# Minibinder edits against a Bacillales MBL fold metallo-hydrolase

The target is an MBL fold metallo-hydrolase from Bacillales.

Target sequence: MNMNLPPVAETVPECKLTIMNAGFCIIKKSHLLKGADPSDISVPSLFFLIKHPVHGNILFDTGYSTRYFEATKNFPFSLMNKITPVKITEKENAISQLLEKNITSKQIQTVILSHLHADHVGGISDFNYSTIYVSKKEWRYCQQPKLKLLFKGYLKQLFKNINLSSLKQLDFEESGCSYGPFFNTIDLFKDNSIILVPLPGHSIGQCGLLLNISNKERYFLIADSVYVKANYQKNKGGSLLSRIAHYNRKQYESNFPMLKQLEMDNPDLMIIPSHDPNLYSQFISK

Starting binder sequence: MTKKEKKEKLKKLFKKVKKLLLEYLEELEKEVKDKDEKKELKQFYKVVMKYIKKDVNKNLKKLK

Predicted complex (target, then binder):
Amino acid sequence: MNMNLPPVAETVPECKLTIMNAGFCIIKKSHLLKGADPSDISVPSLFFLIKHPVHGNILFDTGYSTRYFEATKNFPFSLMNKITPVKITEKENAISQLLEKNITSKQIQTVILSHLHADHVGGISDFNYSTIYVSKKEWRYCQQPKLKLLFKGYLKQLFKNINLSSLKQLDFEESGCSYGPFFNTIDLFKDNSIILVPLPGHSIGQCGLLLNISNKERYFLIADSVYVKANYQKNKGGSLLSRIAHYNRKQYESNFPMLKQLEMDNPDLMIIPSHDPNLYSQFISK
Amino acid sequence: MTKKEKKEKLKKLFKKVKKLLLEYLEELEKEVKDKDEKKELKQFYKVVMKYIKKDVNKNLKKLK
């Protein structure tokens, strides 16, 4: 299989990427990679600020938020925090970190949500001035009753109040186009800078983001398509308990060979899963 | 009679949560062939149900 990406033309607007983190959850290492020891590890919830020279500030995900604690205060939603304990303070909320960089919520033109799990949508209520993108399949799935969504990793309370007039549902099936080896992609601004790629499995409508800065600087933000790079490099998922929130295990694992080949065929591409502790250590905590 | 109504509402919610948990775990079990994974699933159910019962009992005591 050939997974070579098209070259990045010099006419593509040069974005700037800042990798950030909003919160941690405590899980067993074996949940990340089957066969790992059962000791605890704090896993990050990465989110991404993309500065587009024409379209302004764009977020890919929002991490956790301290709103998680109010949403999980009472039975039965308290189960989520007991099973996957979360650590976050108000200063770690996405909006707080942006304010420290002199970026207000009014200066965030666009928020792209990979999917609507609590650790990705957590801060969305802080971005009232933004156009919000989410896949049509993900949004429709998340209109189900909140108790059914709970066992799939969703806290409907976190996204039920999104202003529908600001929400754009990405319809990859109707509007998608090919981009290199990928089918049904959406070139968000039609300038080849940001290519949204369906990566279903972990959730029904999860999407990734291919960021084309230059031929020497490319990122593929793949959200929860794997927990750690070792998943696709070794073709090995986490333990059964780690898949509690997965929509479709077969579909989730079907992405692993593609991601491995993509990494091999594109040496200048950096693939970034949202929860890899090694990437957090490399880019944030040093 | 809001205390009695709150207790009945909580008991109904517990039954609904248990039913949804069982339905979800039955779906997941259909995808599992490995003996060790089946054991993990059963243990997960026991742990979650123990926690649910503890939390429900705590909330029922508050409504006495």
């Amino acid at each position: 299989m050939n997974m070579n990406l098209p070259p990045v033309a010099e006419t593509v607007p040069e974005c700037k990427l800042t990798i950030m983190n909003a919160g941690f959850c405590i899980i067993k290492k074996s949940h990340l990679l089957k066969g790992a020891d059962p000791s605890d590890i704090s896993v990050p919830s990465l989110f991404f600020l993309i500065k587009h020279p024409v379209h302004g500030n764009i977020l890919f995900d929002t991490g956790y938020s301290t709103r998680y604690f109010e949403a999980t205060k009472n039975f039965p939603f308290s189960l989520m925090n007991k099973i996957t304990p979360v650590k976050i303070t108000e200063k770690e909320n996405a909006i707080s970190q942006l304010l420290e960089k002199n970026i207000t919520s009014k200066q965030i033109q666009t928020v792209i949500l990979s999917h609507l799990h609590a650790d990705h949508v957590g801060g969305i209520s802080d971005f009232n001035y933004s156009t919000i993108y989410v896949s049509k399949k993900e949004w429709r799935y998340c209109q189900q009753p909140k108790l059914k969504l709970l066992f799939k990793g969703y806290l409907k309370q976190l996204f039920k109040n999104i202003n529908l007039s600001s929400l754009k549902q990405l319809d990859f099936e109707e509007s998608g186009c090919s981009y290199g080896p990928f089918f049904n992609t959406i070139d968000l601004f039609k300038d080849n800078s940001i290519i949204l790629v369906p990566l279903p499995g972990h959730s029904i409508g999860q999407c990734g983001l291919l960021l084309n800065i230059s031929n020497k600087e490319r990122y593929f933000l793949i959200a929860d398509s794997v927990y750690v790079k070792a998943n696709y490099q070794k073709n090995k998922g986490g333990s059964l308990l780690s898949r509690i929130a997965h929509y479709n295990r077969k579909q989730y694992e079907s992405n692993f060979p593609m991601l491995k080949q993509l990494e091999m065929d594109n040496p200048d591409l950096m693939i970034i899963p949202s929860h890899d502790p090694n990437l957090y250590s490399q880019f944030i905590s040093k | 009679m809001t205390k009695k109504e709150k207790k009945e509402k909580l008991k109904k919610l517990f039954k609904k949560v248990k039913k949804l948990l069982l339905e979800y775990l039955e779906e997941l079990e259909k995808e599992v062939k490995d003996k060790d994974e089946k054991k993990e699933l059963k243990q997960f159910y026991k742990v979650v149900m123990k926690y649910i019962k503890k939390d429900v009992n705590k909330n029922l005591k508050k409504l006495k």

All structures and outcomes below are computed from models of the binding interface, not measured.

## Leu13 to Val, Lys16 to Trp and Ile52 to Val

Predicted affinity decreases sharply, and the starting design remains the incumbent. In that design, binder Leu13 (first helix) and Ile52 (second helix) pack against target Phe75, while Lys16 meets target Leu147. The mutant cannot be placed reliably, so shortened side chains and added bulk are both only possible causes.

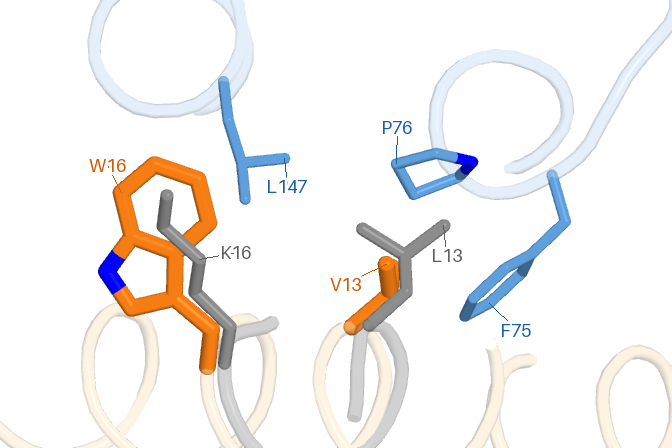
Leu13 to Val and Lys16 to Trp near Phe75, Pro76 and Leu147, with old side chains gray, new ones orange and target residues blue. Throughout, dashed lines are the polar contacts of just the one model drawn; the text counts only contacts that most of the models share.

## Lys16 to Ile, Val32 to Arg and Phe44 to Glu

A large decrease in predicted affinity rules this mutant out. Binder Phe44, on the second helix, normally rests on target Ile83, Leu241 and Ile244, a hydrophobic patch that would poorly accommodate a carboxylate. With no dependable pose, however, the edits at position 16 and loop position 32 cannot be excluded as causes.

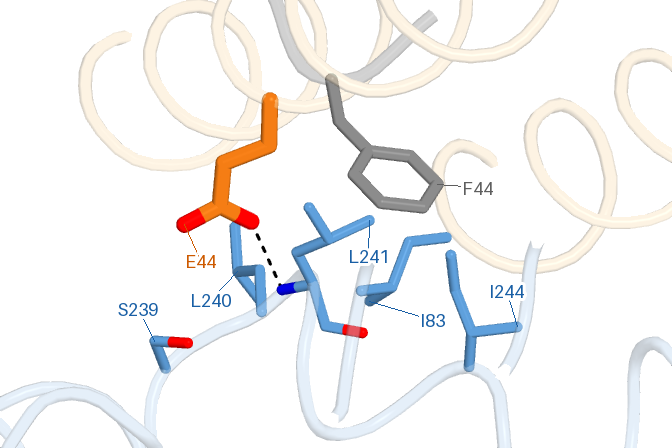
Phe44 to Glu beside target Ile83, Leu240, Leu241 and Ile244.

## Tyr24 to Glu

Predicted affinity increases, making this mutant the incumbent. On the binder's first helix, Tyr24 packs against target Phe151, Lys152 and Ile244 and hydrogen-bonds to the Ile244 backbone. Glu24 gives up Ile244 but keeps Phe151 and forms a salt bridge with Lys152. Charge pairing at the edge of a hydrophobic patch probably outweighs the lost ring, although binder Glu40 also gains packing on target Leu241.

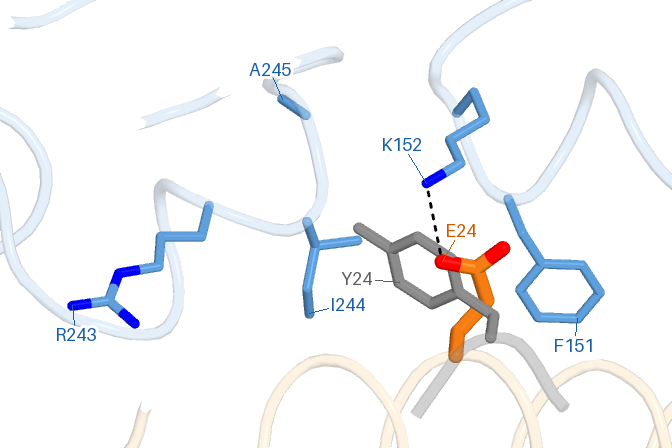
Tyr24 to Glu near target Phe151, Lys152 and Ile244.

## Leu20 to Asn, Leu28 to Ile and Phe44 to Met

This mutant shows a steep decrease in predicted affinity and is discarded. Binder Asn20 still meets target Leu147 and Phe151, but presents a polar amide to them. Ile28 keeps only target Ile244, and Met44 trades target Ile83 and Ile244 for Leu240. Poorer hydrophobic coverage by both helices is a plausible explanation.

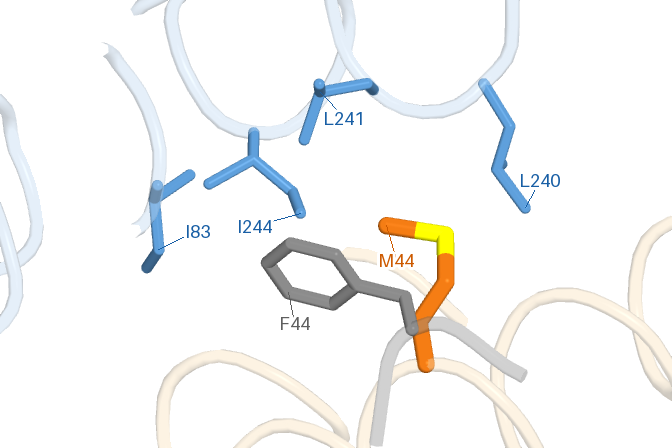
Phe44 to Met among target Ile83, Leu240, Leu241 and Ile244.

## Val17 to Ser, Ile52 to Met and Asp55 to Glu

Together these edits increase predicted affinity, and all are carried forward. Binder Ser17 contacts target Phe151 in place of the Phe75, Pro76 and Leu147 covered by valine, while binder Leu13 extends onto Pro76 and Leu147. The smaller residue may let the first helix settle differently. On the second helix, Met52 keeps target Phe75 and Leu79, and Glu55 keeps Phe75 but lacks the aspartate's hydrogen bond to Ser78. Individual contributions are unresolved.

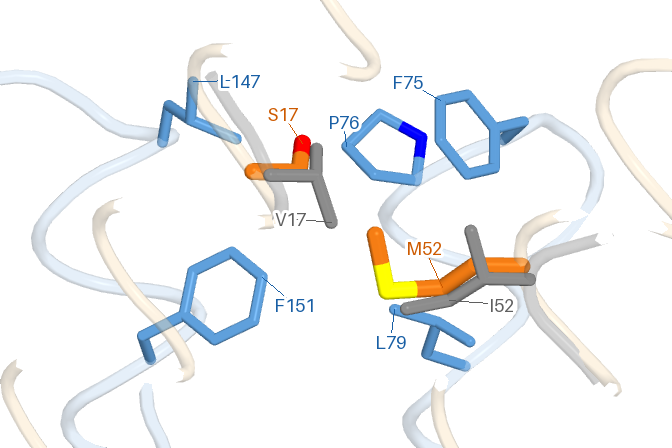
Val17 to Ser and Ile52 to Met around target Phe75, Pro76, Leu79, Leu147 and Phe151.

## Leu10 to Met, Leu28 to Val and Lys58 to Asp

Predicted affinity is essentially unchanged, so the incumbent stands. Binder Met10 replaces leucine against target Phe75, and Val28 retains target Leu240 and Ile244 while losing Arg249. Position 58 has no persistent target contact with either charge. The hydrophobic replacements appear to preserve the packing that matters.

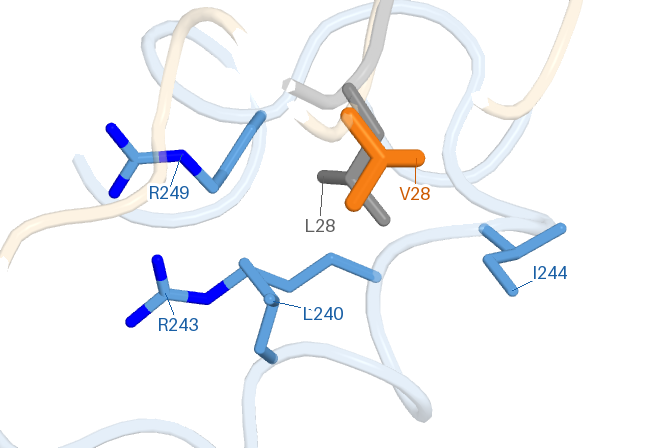
Leu28 to Val near target Leu240, Ile244 and Arg249.

## Ser17 to Pro, Leu28 to Thr and Glu31 to Ala

Predicted affinity decreases greatly, and the edits are dropped. Binder Pro17 reaches target Phe75, Pro76 and Leu147, but Leu13 loses the latter pair, and proline may distort the first helix. Further along that helix, Thr28 loses target Ile244 and Arg249, and Ala31 cannot keep the salt bridge to Arg249.

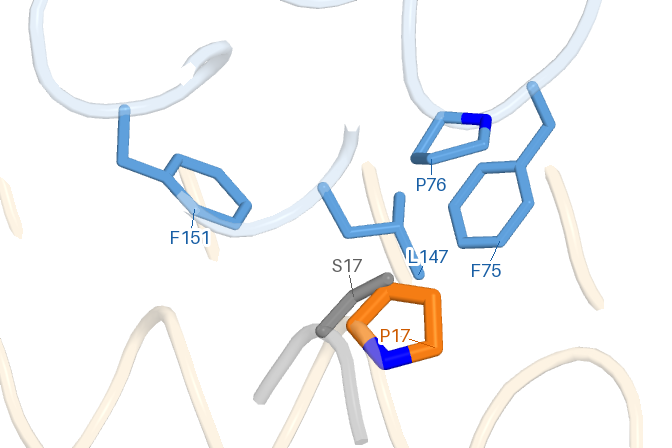
Ser17 to Pro near target Phe75, Pro76, Leu147 and Phe151.

## Ser17 to Phe, Glu24 to Gln and Glu55 to Trp

The incumbent is retained after a large decrease in predicted affinity. Binder Phe17 adds packing on target Pro76 and Leu79, yet Leu13 loses Phe75 and Leu147, suggesting that the ring displaces its neighbor. Neutral Gln24 exchanges the salt bridge to target Lys152 for a hydrogen bond to the Phe151 backbone. Trp55, despite its size, gains no partner beyond target Phe75.

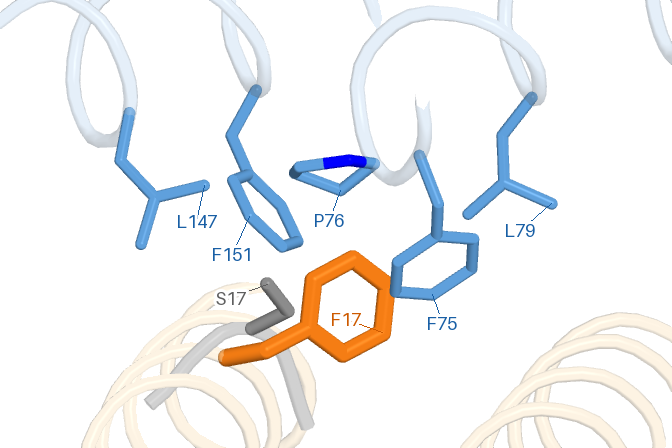
Ser17 to Phe among target Phe75, Pro76, Leu79, Leu147 and Phe151.

## Lys16 to Glu, Leu21 to Phe and Tyr51 to Met

An increase in predicted affinity makes this mutant the incumbent. On the binder's first helix, Glu16 and Phe21 keep their predecessors' target partners, Leu147 and Phe151 respectively. Met51 only grazes target Lys82, on which tyrosine packs. Nearby, binder Met52 gains target Phe151 and Glu55 hydrogen-bonds to Ser78. Better seating of the second helix, or less positive charge near a lysine-rich surface, could contribute, but no edit is tested alone.

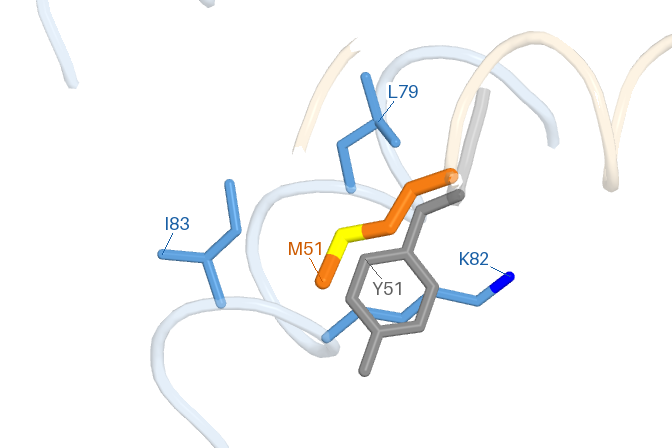
Tyr51 to Met beside target Leu79, Lys82 and Ile83.

## Leu25 to His, Glu31 to Arg and Glu37 to Gln

Predicted affinity decreases, and the mutant is set aside. Binder Arg31 forfeits the salt bridge to target Arg249, and Gln37, on the second helix, loses those to Lys34 and Arg243. Removing acids from this basic region is the likeliest cause, though binder Leu28 and Leu41 also leave target Leu240. Position 25 is peripheral before and after.

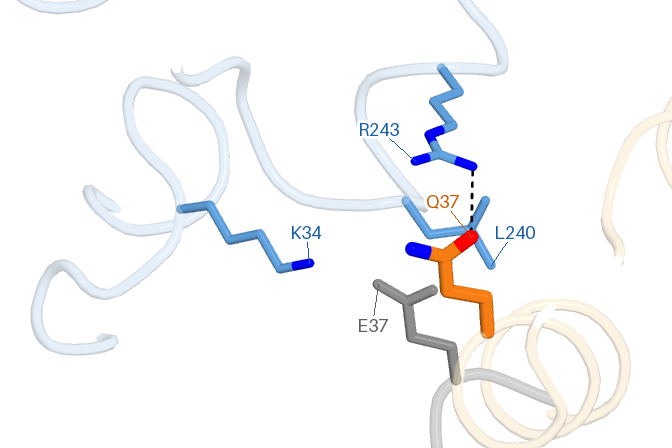
Glu37 to Gln near target Lys34, Leu240 and Arg243.

## Leu10 to Met

Alone, this edit leaves predicted affinity about level and is not kept. Binder Met10 packs on target Phe75, which leucine only brushes in the incumbent, but binder Phe14 loses that same ring. One contact seems simply to replace another.

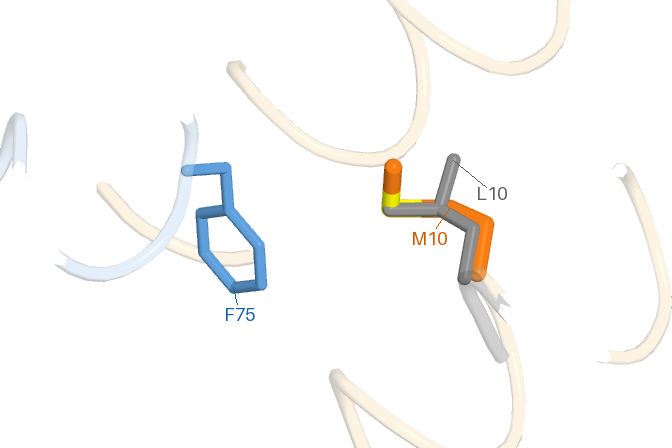
Leu10 to Met beside target Phe75.

## Leu13 to Trp, Leu20 to Trp and Glu37 to Tyr

This combination decreases predicted affinity drastically and is rejected. In the incumbent, binder Leu13 and Leu20 together cover target Phe75, Pro76, Leu147 and Phe151. Tryptophans may overcrowd this surface, and Tyr37 cannot form salt bridges, but the mutant's pose is too uncertain to confirm either idea.

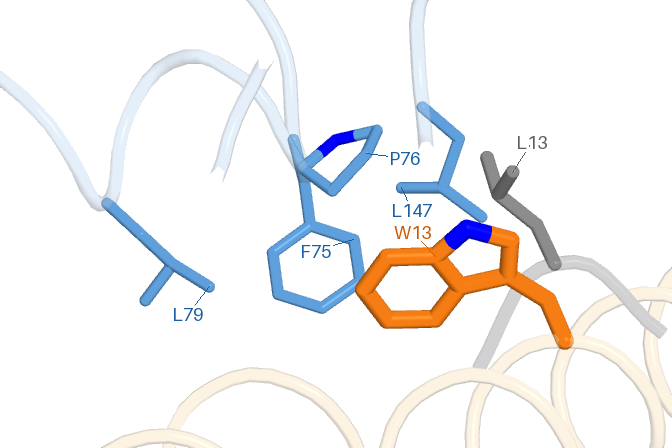
Leu13 to Trp near target Phe75, Pro76, Leu79 and Leu147.

## Phe14 to Ile, Glu31 to Tyr and Met52 to Ile

With these edits predicted affinity decreases, leaving the incumbent in place. Binder Ile14 still meets target Phe75, and Tyr31 replaces the Arg249 salt bridge with packing on target Arg243 and Arg249. Branched Ile52 keeps target Phe75 and Leu79 but misses Phe151. Lost charge pairing and shorter reach may both matter.

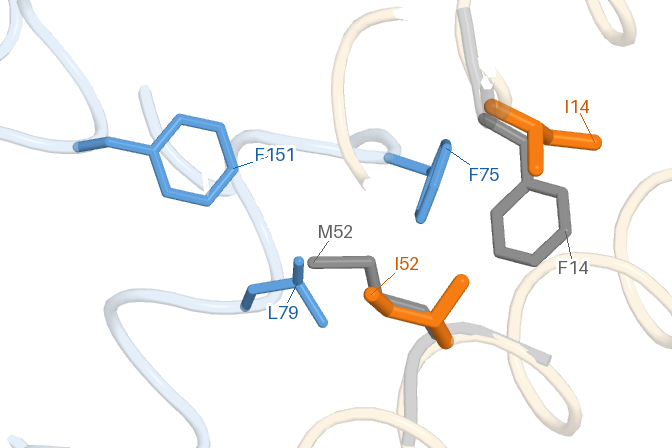
Met52 to Ile and Phe14 to Ile around target Phe75, Leu79 and Phe151.

## Leu13 to Phe, Glu24 to Asp and Leu25 to Tyr

The decrease in predicted affinity is large, and nothing is carried forward. Binder Phe13 keeps leucine's partners, but neighboring Phe14 and Glu16 lose target Phe75 and Leu147. Asp24 retains the salt bridge to target Lys152 without packing on Phe151 or Lys152, suggesting that glutamate's length matters alongside its charge. Tyr25 finds no lasting partner.

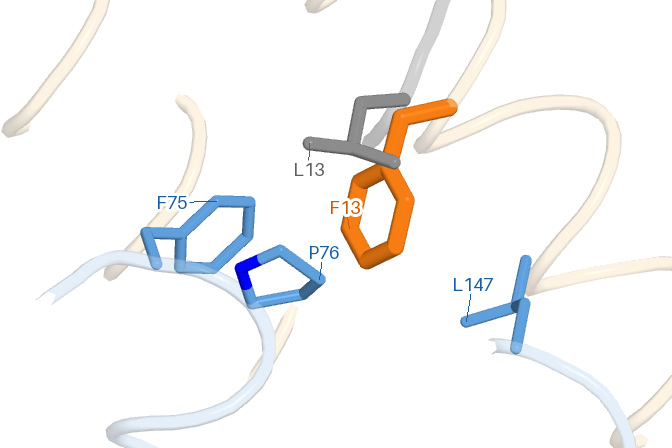
Leu13 to Phe against target Phe75, Pro76 and Leu147.

## Leu10 to Met, Glu16 to Pro and Glu37 to Gly

Predicted affinity again decreases steeply, and the incumbent holds. No reliable pose emerges. Since binder Met10 is tolerated alone, suspicion falls on Pro16 and Gly37. Both tend to destabilize helices, and glycine also removes the side chain that pairs with target Lys34 and Arg243.

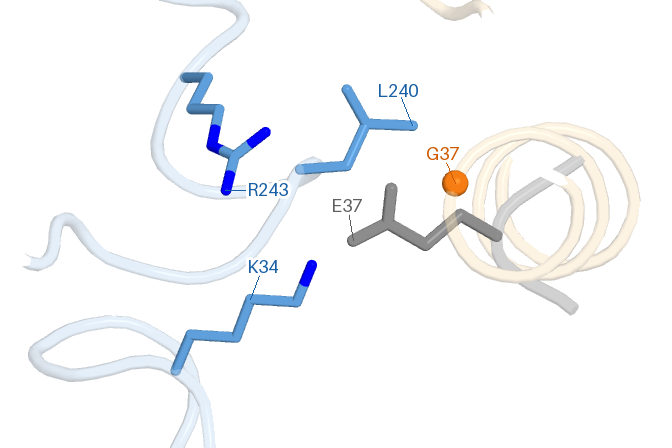
Glu37 to Gly near target Lys34, Leu240 and Arg243.

## Lys35 to Gly

Predicted affinity hardly moves, and the edit is not adopted. Binder position 35, at the start of the second helix, has no stable target contact in either form. Target Arg243 switches from binder Glu37 to Glu31, which may explain why losing the original salt bridge costs little.

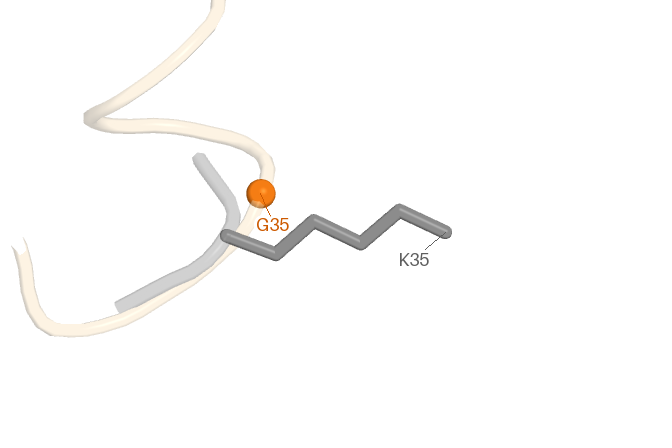
Lys35 to Gly, with no target residue near enough to be drawn.

## Ser17 to Ala, Glu37 to Asp and Glu55 to Met

This mutant decreases predicted affinity and is not retained. Binder Ala17 keeps target Phe151, but the shorter Asp37 loses its salt bridges to target Lys34 and Arg243. Met55 packs more widely while giving up the hydrogen bond to target Ser78 and the salt bridge to Lys82. The added packing apparently does not make up for the lost polar contacts.

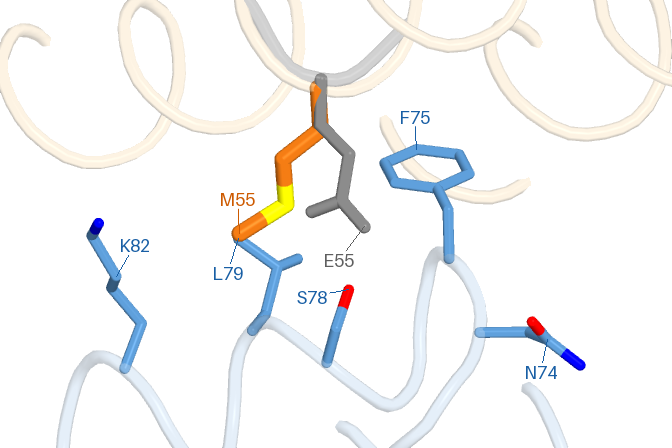
Glu55 to Met near target Phe75, Ser78, Leu79 and Lys82.

## Final design

The best design is the mutant that introduces Glu16, Phe21 and Met51, and it inherits Ser17, Glu24, Met52 and Glu55. Its predicted affinity is far above that of the starting design, and its interface is modelled with confidence.

Final binder sequence: MTKKEKKEKLKKLFKESKKLFLEELEELEKEVKDKDEKKELKQFYKVVMKMMKKEVNKNLKKLK

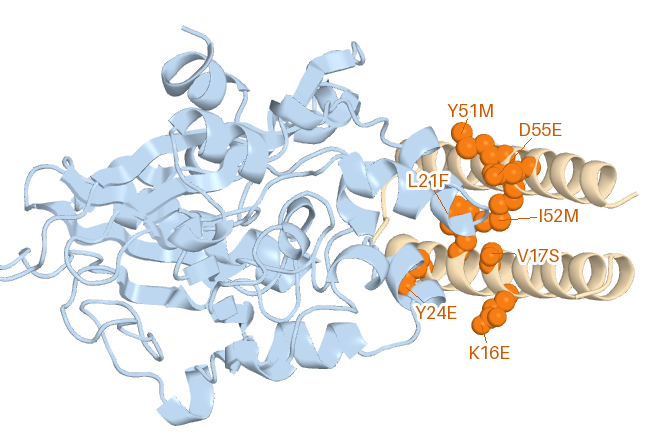
The final complex, with the target pale blue, the binder pale orange and side chains that differ from the start as orange spheres.

The predictions favor hydrophobic coverage of two target patches. Binder Leu13, Phe14, Leu20, Phe21, Met52 and Val56 cover the patch formed by Phe75, Pro76, Leu79, Leu147 and Phe151, with a small residue preferred at position 17. Binder Leu28, Leu41 and Phe44 cover target Leu240, Leu241 and Ile244.

Around these patches, the models favor glutamates that reach basic target residues: binder Glu24 to Lys152, Glu31 to Arg249, Glu37 to Lys34 and Arg243, and Glu55 to Lys82. Only Glu24 is supported by an isolated edit, so the other preferences are inferred from combinations.

The predictions argue against neutralizing or shortening those glutamates, placing aromatic bulk at binder positions 13, 17 or 20, putting polar residues at 20 or 44, and introducing proline into the first helix.